# Designing a minibinder against a cyanobacterial Uma2 family endonuclease

The target was a Uma2 family endonuclease from Cyanophyceae.

Target sequence: MQSIIQNPDSVKLIVEVVSTNWRDDYYNKLRDYEEMGIEEYWILDYAALGARKFIGNPKQPTIFVCHLVDGEYQMTSFTGNSPIVSPTFPQFNLSAQEIFDLAL

Starting binder sequence: DLLLAVRIVDRGPRGYGILLLLQAPLGRVIIEVEREDDRLVVRIRVVVRNPNTNEDEEIEILLIFPFPAARTRTRVDGNTVTIERLRDQ

In silico complex, binder last:
């Protein structure tokens, strides 16, 4: 258990920006946060580092939203100009491309 | 209602720019930046009114960035968190 999460019940969203150790975000962190009961977890894969089974072929920058349903994460992917859907924050209306464009 | 927009900006050695758009009933937002090894953790605590219970509750949002081990300076200005790397002397 990481010391940065002292009260998991109050944490509504964790957003992880993917680095070269991308397997940690897609597997280990996802499992850890799911087991802690974190309601929503985002994987921001802006450099398209994940495996093709996650981000497609050819690879493209992708944002995943994992929402906890009955103790299990349900993962939805967002690319391009389609608005991201956050079940926890339903008024969120930015697309993956809009978020990535802010990184320029 | 709570509206959250997350903006992640890598400005190289000058730090990250983060735009966080929040709409909370009381407008109480506390932002802390912590370092964990080669990552920065931005902890956002927001007091919101639960419309079902009509009670205030505190929620947390964590933003976790890869960030090389370095001394940093953090500044919060409105909805923007700026994280600047300090050069070694």
């Amino acid at each position: 258990m990481q010391s940065i999460i002292q009260n998991p019940d109050s944490v509504k969203l964790i957003v992880e920006v993917v680095s070269t150790n991308w397997r940690d975000d897609y597997y280990n962190k996802l499992r850890d946060y799911e087991e802690m009961g974190i309601e929503e977890y985002w994987i921001l894969d802006y450099a398209a580092l994940g495996a093709r089974k996650f981000i497609g072929n050819p690879k493209q920058p992708t944002i995943f939203v994992c929402h906890l349903v009955d103790g299990e994460y349900q993962m939805t992917s967002f690319t391009g100009n389609s608005p991201i859907v956050s079940p926890t924050f339903p008024q969120f209306n930015l697309s993956a491309q809009e978020i990535f464009d802010l990184a320029l | 209602d709570l509206l959250l927009a997350v903006r992640i900006v890598d400005r190289g050695p000058r730090g990250y720019g983060i735009l966080l758009l929040l709409q909370a009933p009381l407008g109480r937002v506390i932002i802390e930046v912590e370092r964990e090894d080669d990552r920065l953790v931005v902890r956002i605590r927001v007091v919101v009114r639960n419309p079902n219970t009509n009670e205030d509750e505190e929620i947390e949002i964590l933003l976790i960035f890869p960030f090389p081990a370095a001394r940093t300076r953090t500044r919060v200005d409105g909805n923007t968190v700026t994280i600047e790397r300090l050069r070694d002397q």

All structures and binding outcomes described here were predicted by computer rather than measured.

## The paired strand and the amino-terminal loop

The first step was p.Glu60Gln + p.Ile61Asn, in the binder's fifth strand. Glu60 had made backbone hydrogen bonds with target Ser10 and Lys12, and Ile61 had rested against target Leu13 and Phe89. The variant was predicted to bind far worse than the starting design. It could not be placed reliably on the target, perhaps because polar asparagine suited those hydrophobic neighbours poorly.

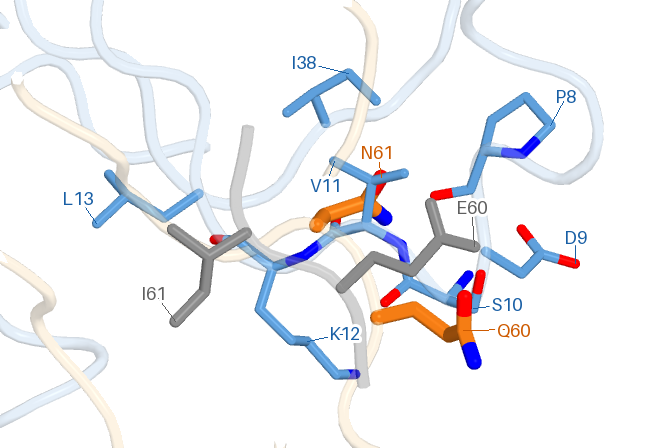
p.Glu60Gln + p.Ile61Asn laid onto the earlier pose near target Ser10, Lys12 and Leu13, with old side chains gray, new ones orange and target residues blue. The close-ups each come from a single predicted structure, whose polar contacts are dashed; the discussion ignores those that don't recur across predictions.

In p.Leu2Met + p.Glu36Arg, the old leucine had touched target Phe89, while the glutamate had only grazed target Gln2 and Ile4. The ranking was essentially unchanged. Met2 found no stable partner and Arg36 remained peripheral, suggesting that neither position contributed much. The starting design remained the current lead.

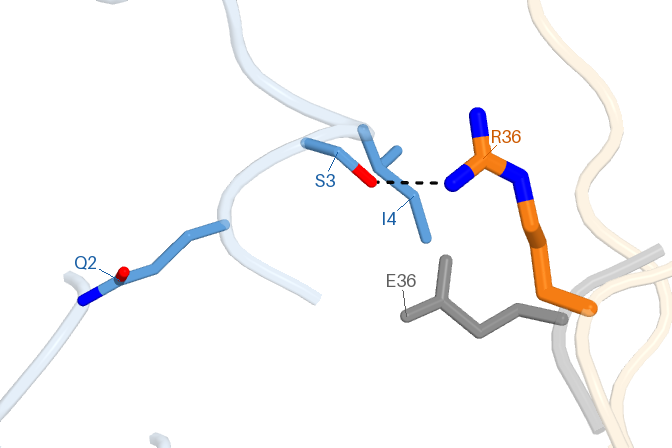
p.Glu36Arg beside target Gln2, Ser3 and Ile4.

## Strand 1 and its hydrophobic neighbours

Next came p.Val6Leu + p.Ile8Leu. Val6 had barely reached a hydrophobic group including target Phe92 and Ile99, and Ile8 had lain against target Leu44. This design ranked higher and became the current lead. Leu6 now met target Leu44, Leu8 met target Ala103, and binder Asp10 gained a backbone hydrogen bond with target Leu102. Leucine reaches farther than valine and branches farther from the backbone than either old residue, which may have improved the fit.

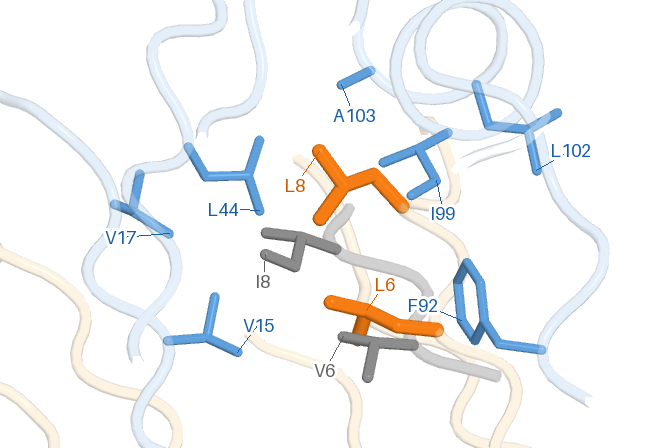
p.Val6Leu + p.Ile8Leu among target Leu44, Phe92, Ile99 and Ala103.

With both leucines retained, p.Leu3Ile + p.Arg7Asp + p.Phe65Tyr altered residues that had touched target Gln91, Leu102 and Val17, respectively. Predicted binding was worse. Tyr65 kept its contact, but Ile3 lost its partner, Asp7 hardly reached the target, and the backbone bond from binder Asp10 disappeared. A looser first strand was a plausible cause.

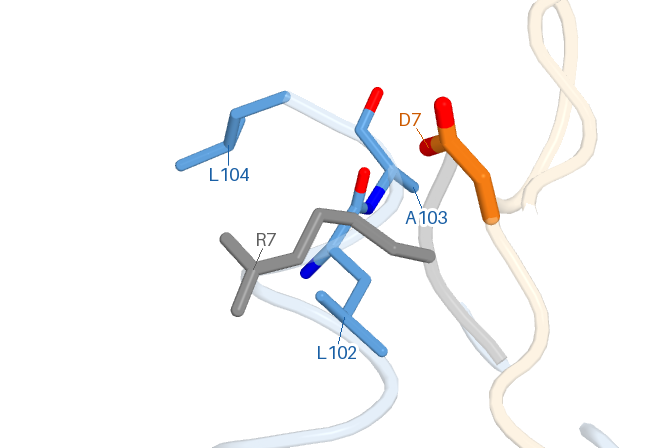
p.Arg7Asp near target Leu102 and Ala103, with the old binder laid onto the new pose.

The following step was p.Leu8Phe + p.Tyr16Phe + p.Ile64Val. Leu8 had contacted target Ala103, Tyr16 had lacked a steady partner, and Ile64 had touched target Ile4 and Glu16 while pairing with the backbone of target Val15 and Val17. The variant ranked about level with the current lead and was not kept. Phe8 settled among target Val17, Leu44, Tyr46, Ile99 and Phe100, Phe16 reached target Tyr46, and Val64 preserved the pairing. Binder Asp1 let go of target Gln91, however, so gains and losses may have cancelled.

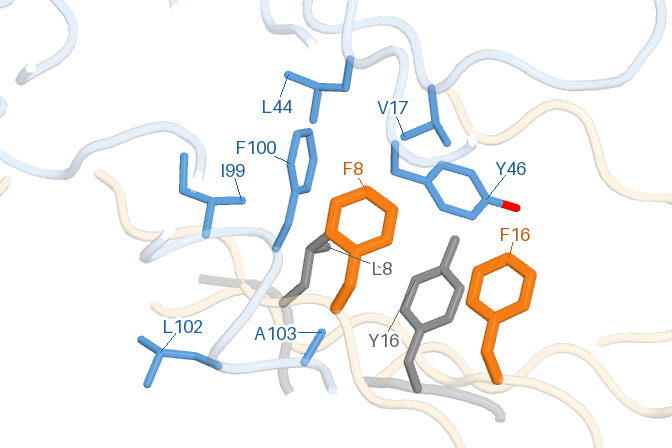
p.Leu8Phe + p.Tyr16Phe with target Val17, Leu44, Tyr46 and Phe100.

In p.Leu8Trp + p.Ile64Met + p.Pro66Val, the same leucine and isoleucine were replaced along with a proline that had rested on target Val17 and Ser19. The design ranked lower. Trp8 reached target Val17, Tyr46 and Ala103, and Met64 stayed paired, but Val66 made only glancing contact and binder Asp10 lost its backbone bond. Either tryptophan's bulk or the loss of proline's rigidity could have been responsible.

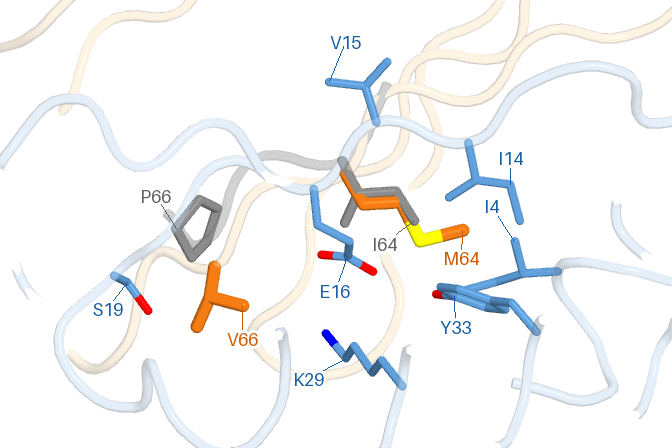
p.Ile64Met + p.Pro66Val near target Ile14, Glu16, Ser19 and Lys29.

The pair p.Leu8Ile + p.Asp10Arg restored the original isoleucine in place of the leucine on target Ala103, and replaced the aspartate bonded to target Leu102. It was predicted to bind worse. Neither new residue held a steady contact, consistent with leucine's shape suiting position 8 better, although the arginine may have contributed.

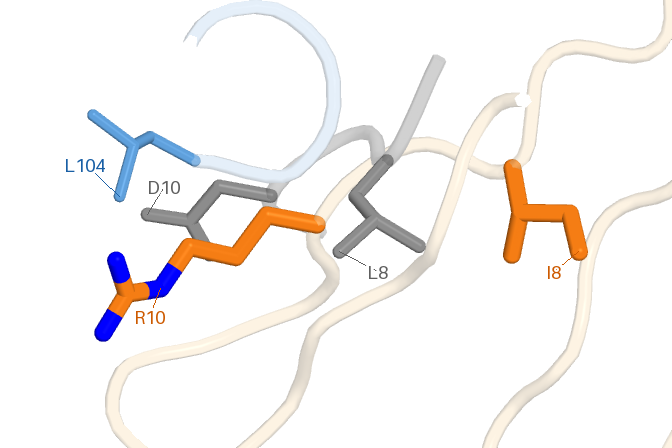
p.Leu8Ile + p.Asp10Arg near target Leu104, with the old binder laid onto the new pose.

Then came p.Leu4Gln + p.Asp10Asn + p.Arg85Ala. Leu4 had brushed target Leu13 and Phe92, Asp10 had bonded to target Leu102, and Arg85 had brushed target Tyr46. Predicted binding was better, and this became the current lead, with all three changes carried forward.

None of the new residues made substantial contact, but others shifted. Binder Asp1 now touched target Phe89 and hydrogen-bonded to the backbone of target Gln91 and Phe92. Binder Leu3 lay against target Trp42, Phe89 and Phe92, and binder Leu8 against target Tyr46 and Phe100. The benefit was probably indirect, through a reseating of the binder's amino terminus, and could not be assigned to any one change.

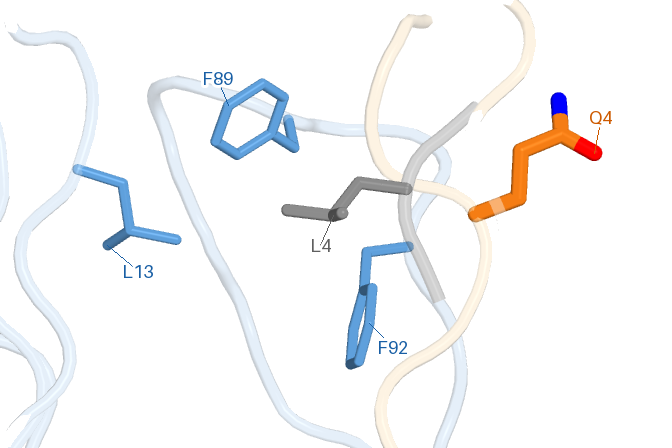
p.Leu4Gln beside target Leu13, Phe89 and Phe92.

In p.Ala5Gly + p.Asp37Gly, the alanine had skimmed target Phe92 and Leu94, and the aspartate had lacked a stable partner. Predicted binding stayed about the same, so the current lead stood. The glycines were just as peripheral, suggesting that the interface needed neither side chain.

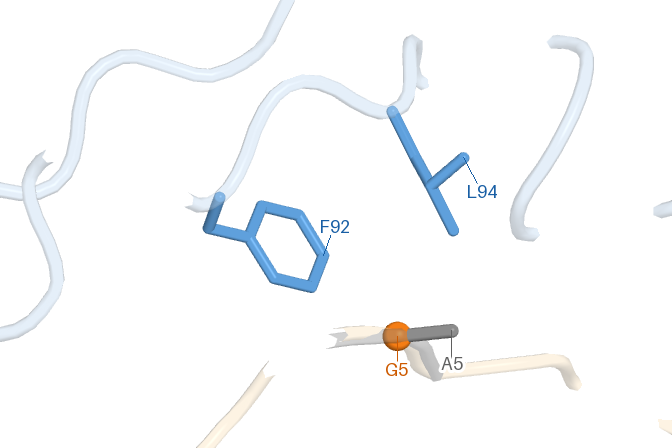
p.Ala5Gly near target Phe92 and Leu94.

## Side chains along both edges of the interface

The step p.Leu8Arg + p.Glu36Tyr + p.Ile64Ser replaced residues that had touched target Tyr46 and Phe100, target Ile4, and target Ile14 and Glu16, respectively. It ranked far lower. The pose shifted, Arg8 lost steady contact, and binder Asp1 lost its backbone bonds. Tyr36 still met target Ile4, and Ser64 stayed paired and hydrogen-bonded to target Glu16. That new bond apparently could not compensate for the lost hydrophobic packing.

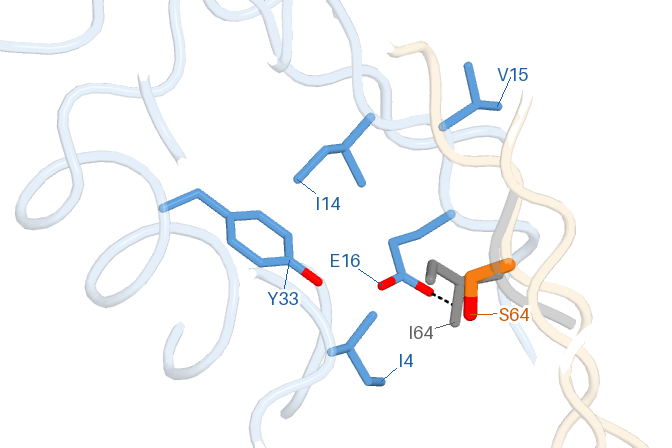
p.Ile64Ser with target Ile14, Val15 and Glu16.

Next was p.Leu3Arg + p.Arg7Glu + p.Leu63Val. Leu3 had sat against target Trp42, Phe89 and Phe92, Arg7 had grazed target Leu94, Glu98 and Ile99, and Leu63 had covered target Val15. The result was far worse predicted binding. In a shifted pose, Glu7 touched target Leu94 and Val63 still met target Val15, but Arg3 had no stable partner and binder Asp1 lost contacts. Exchanging a snug leucine for a charged residue may have dislodged the loop.

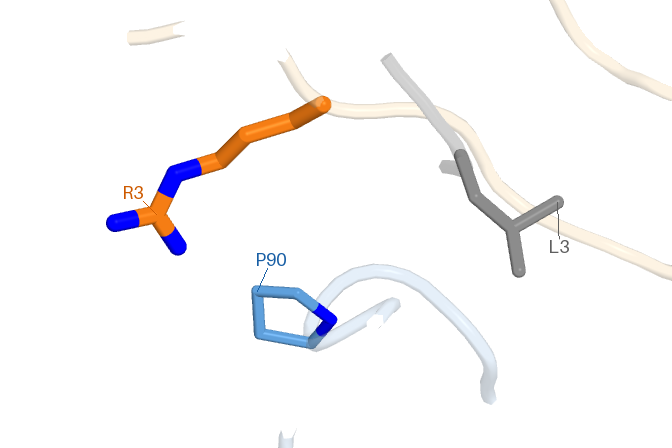
p.Leu3Arg near target Pro90, with the old binder laid onto the new pose.

In p.Leu3Tyr + p.Arg43Glu + p.Ile59Arg, that leucine was replaced together with an arginine bonded to the backbone of target Ile4 and an isoleucine resting on target Lys12. This variant fell far lower in the ranking. Tyr3 lay on target Gln91 instead of the aromatic cluster, Glu43 lost the bond, and Arg59 brought positive charge close to target Lys12. Poor fit, lost bonding and repulsion could each have contributed.

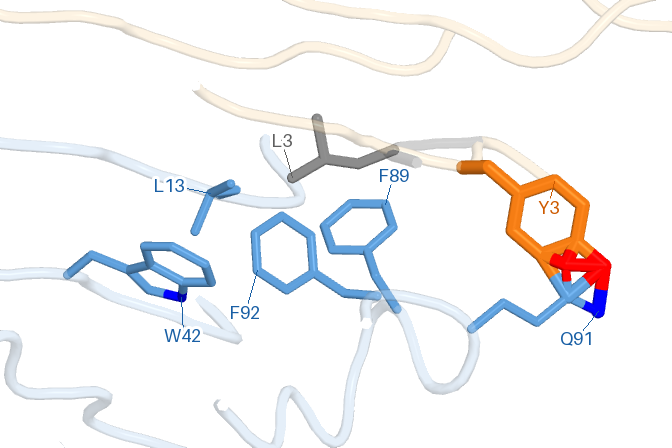
p.Leu3Tyr near target Trp42, Phe89, Gln91 and Phe92.

The pair p.Leu62Met + p.Leu63Glu altered the middle of the paired strand, where Leu62 had touched target Ile5, Val11 and Ile14, and Leu63 had touched target Val15. It was predicted to bind far worse. Met62 kept its partners and added target Ile4, but the pose moved. Glu63 placed a carboxylate against target Val15, where shedding water was probably costly.

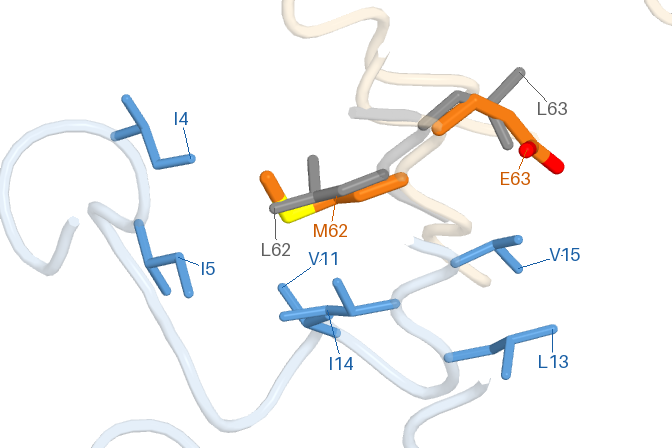
p.Leu62Met + p.Leu63Glu along target Ile5, Val11, Ile14 and Val15.

The step p.Leu8Lys + p.Tyr16Lys + p.Pro66Gly removed side chains that had contacted target Tyr46 and Phe100, target Val17, and target Val17 and Ser19, respectively. The design ranked far below the current lead. The binder shifted, Lys8 only skimmed target Leu102, and Lys16 found no steady partner. Gly66 gained backbone hydrogen bonds to target Val17 and Ser19, but the loss of nonpolar cover probably mattered more.

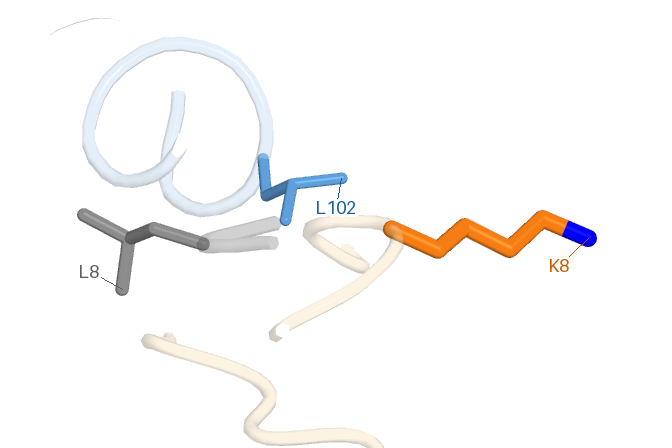
p.Leu8Lys near target Leu102, with the old binder laid onto the new pose.

## Backbone contacts and the side chains around them

In p.Arg43Tyr + p.Glu60Arg, Arg43 had bonded to the backbone of target Ile4, and Glu60 had paired with target Ser10 and Lys12 while touching target Val11. The ranking hardly moved, and the current lead was retained. Both replacements preserved these interactions, and Arg60 added hydrogen bonds to target Asn7 and Ser10. Neither original charge therefore seemed essential.

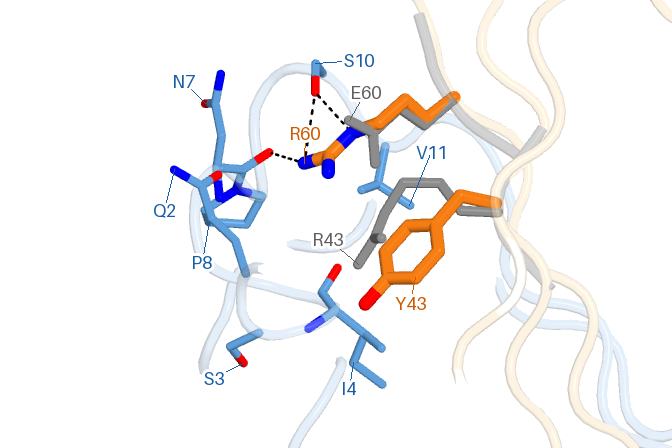
p.Arg43Tyr + p.Glu60Arg with target Ile4, Asn7, Ser10 and Val11.

Then p.Leu6His + p.Arg7Gln + p.Glu60Asp replaced the leucine on target Phe92, the arginine grazing target Leu94, and the same paired glutamate. Predicted binding was far worse. Asp60 stayed paired, Gln7 remained marginal, and His6 touched target Trp42 and Phe92. However, binder Leu3 lost target Trp42 and binder Leu8 lost target Phe100, suggesting that the more polar histidine may have disturbed neighbouring packing.

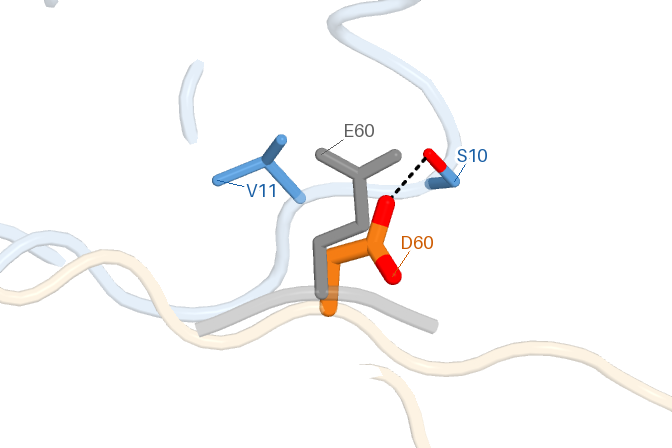
p.Glu60Asp beside target Ser10 and Val11.

In p.Asp1Phe + p.Ile18Asn, the aspartate had bonded to the backbone of target Gln91 and Phe92, while the isoleucine had barely met target Val17. The variant ranked far lower. Phe1 touched target Phe89 without those bonds, Asn18 made no steady contact, and binder Leu3 and Leu8 both lost partners. Phenylalanine's ring cannot replace a carboxylate's hydrogen bonding, although asparagine might also have unsettled the binder's second strand.

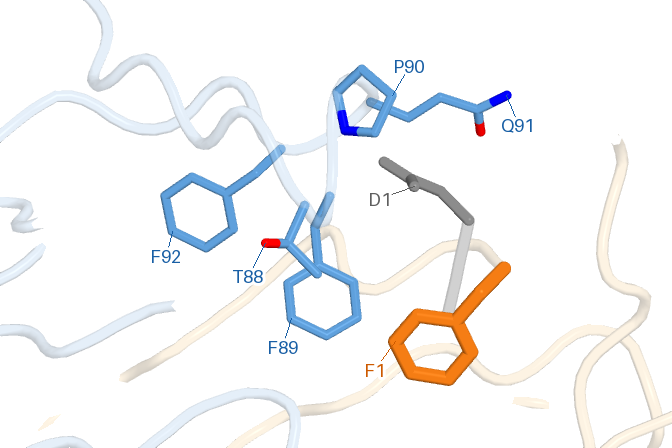
p.Asp1Phe near target Phe89, Gln91 and Phe92.

The pair p.Glu60Tyr + p.Leu63Met changed the glutamate paired with target Ser10 and Lys12 and the leucine on target Val15. It was predicted to bind far worse. Both new residues kept the old contacts, and the losses at binder Asp1 and Leu3 were modest, so the contacts did not explain the size of the drop.

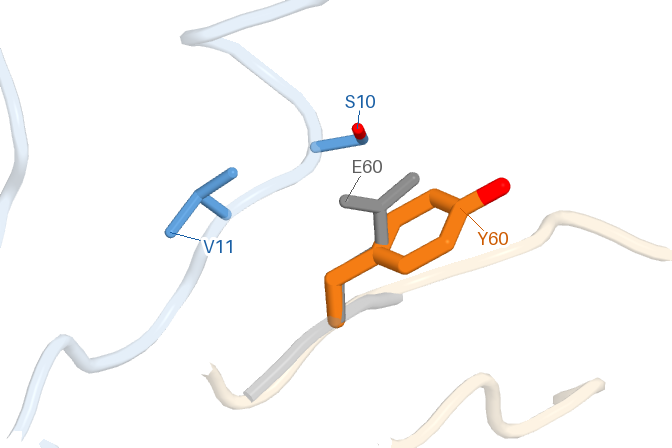
p.Glu60Tyr beside target Ser10 and Val11.

In p.Leu6Tyr + p.Leu62Ile, the old leucines had lain against target Phe92 and against target Ile5, Val11 and Ile14. This design ranked far lower. Tyr6 only grazed target Leu44 and Ile99, while Ile62 kept its backbone pairing but lost target Ile5 and Ile14. Side-chain shape thus appeared to matter even where hydrophobic character was preserved.

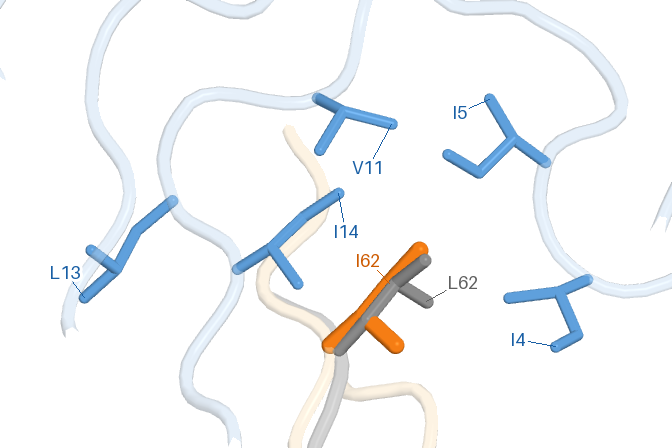
p.Leu62Ile among target Ile5, Val11, Leu13 and Ile14.

## The complete interface

The best design carried p.Leu4Gln + p.Val6Leu + p.Ile8Leu + p.Asp10Asn + p.Arg85Ala. It was predicted to bind far better than the starting design, with a confidently modelled interface.

Final binder sequence: DLLQALRLVNRGPRGYGILLLLQAPLGRVIIEVEREDDRLVVRIRVVVRNPNTNEDEEIEILLIFPFPAARTRTRVDGNTVTIEALRDQ

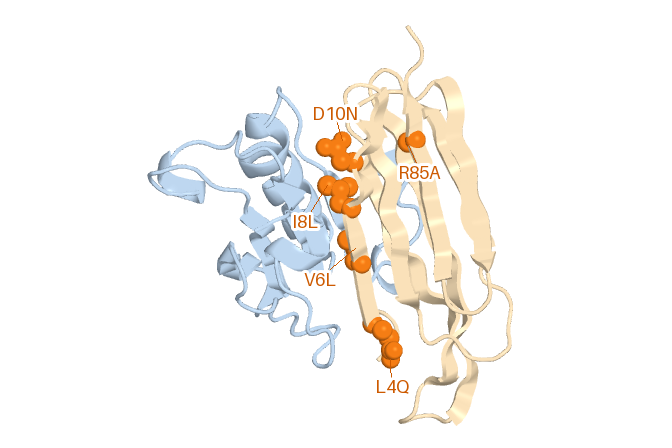
The final complex, with the target pale blue, the binder pale orange and side chains that differ from the start shown as orange spheres.

The predictions favored a binder strand paired through positions 60, 62 and 64 with the target backbone from Ser10 to Val17, supported by hydrophobic side chains. These were Ile61 on target Leu13, Leu62 on target Ile5, Val11 and Ile14, Leu63 on target Val15, and isoleucine or valine at 64, followed by Pro66. Binder position 60 accepted glutamate or arginine, whereas every variant replacing Leu62 or Leu63 ranked far lower.

At the binder's amino terminus, the predictions favored Asp1 bonding to the backbone of target Gln91 and Phe92, Leu3 and Leu6 against the aromatic cluster around target Phe92, and leucine or phenylalanine at position 8 beside target Tyr46 and Phe100. Binder positions 5 and 37 appeared tolerant.

Because every step combined changes, these preferences remained inferences. The predictions argued against charged or polar residues on the hydrophobic patches, tyrosine at binder positions 3 and 6, positive charge at binder position 59 beside target Lys12, and trading close nonpolar packing for extra hydrogen bonds.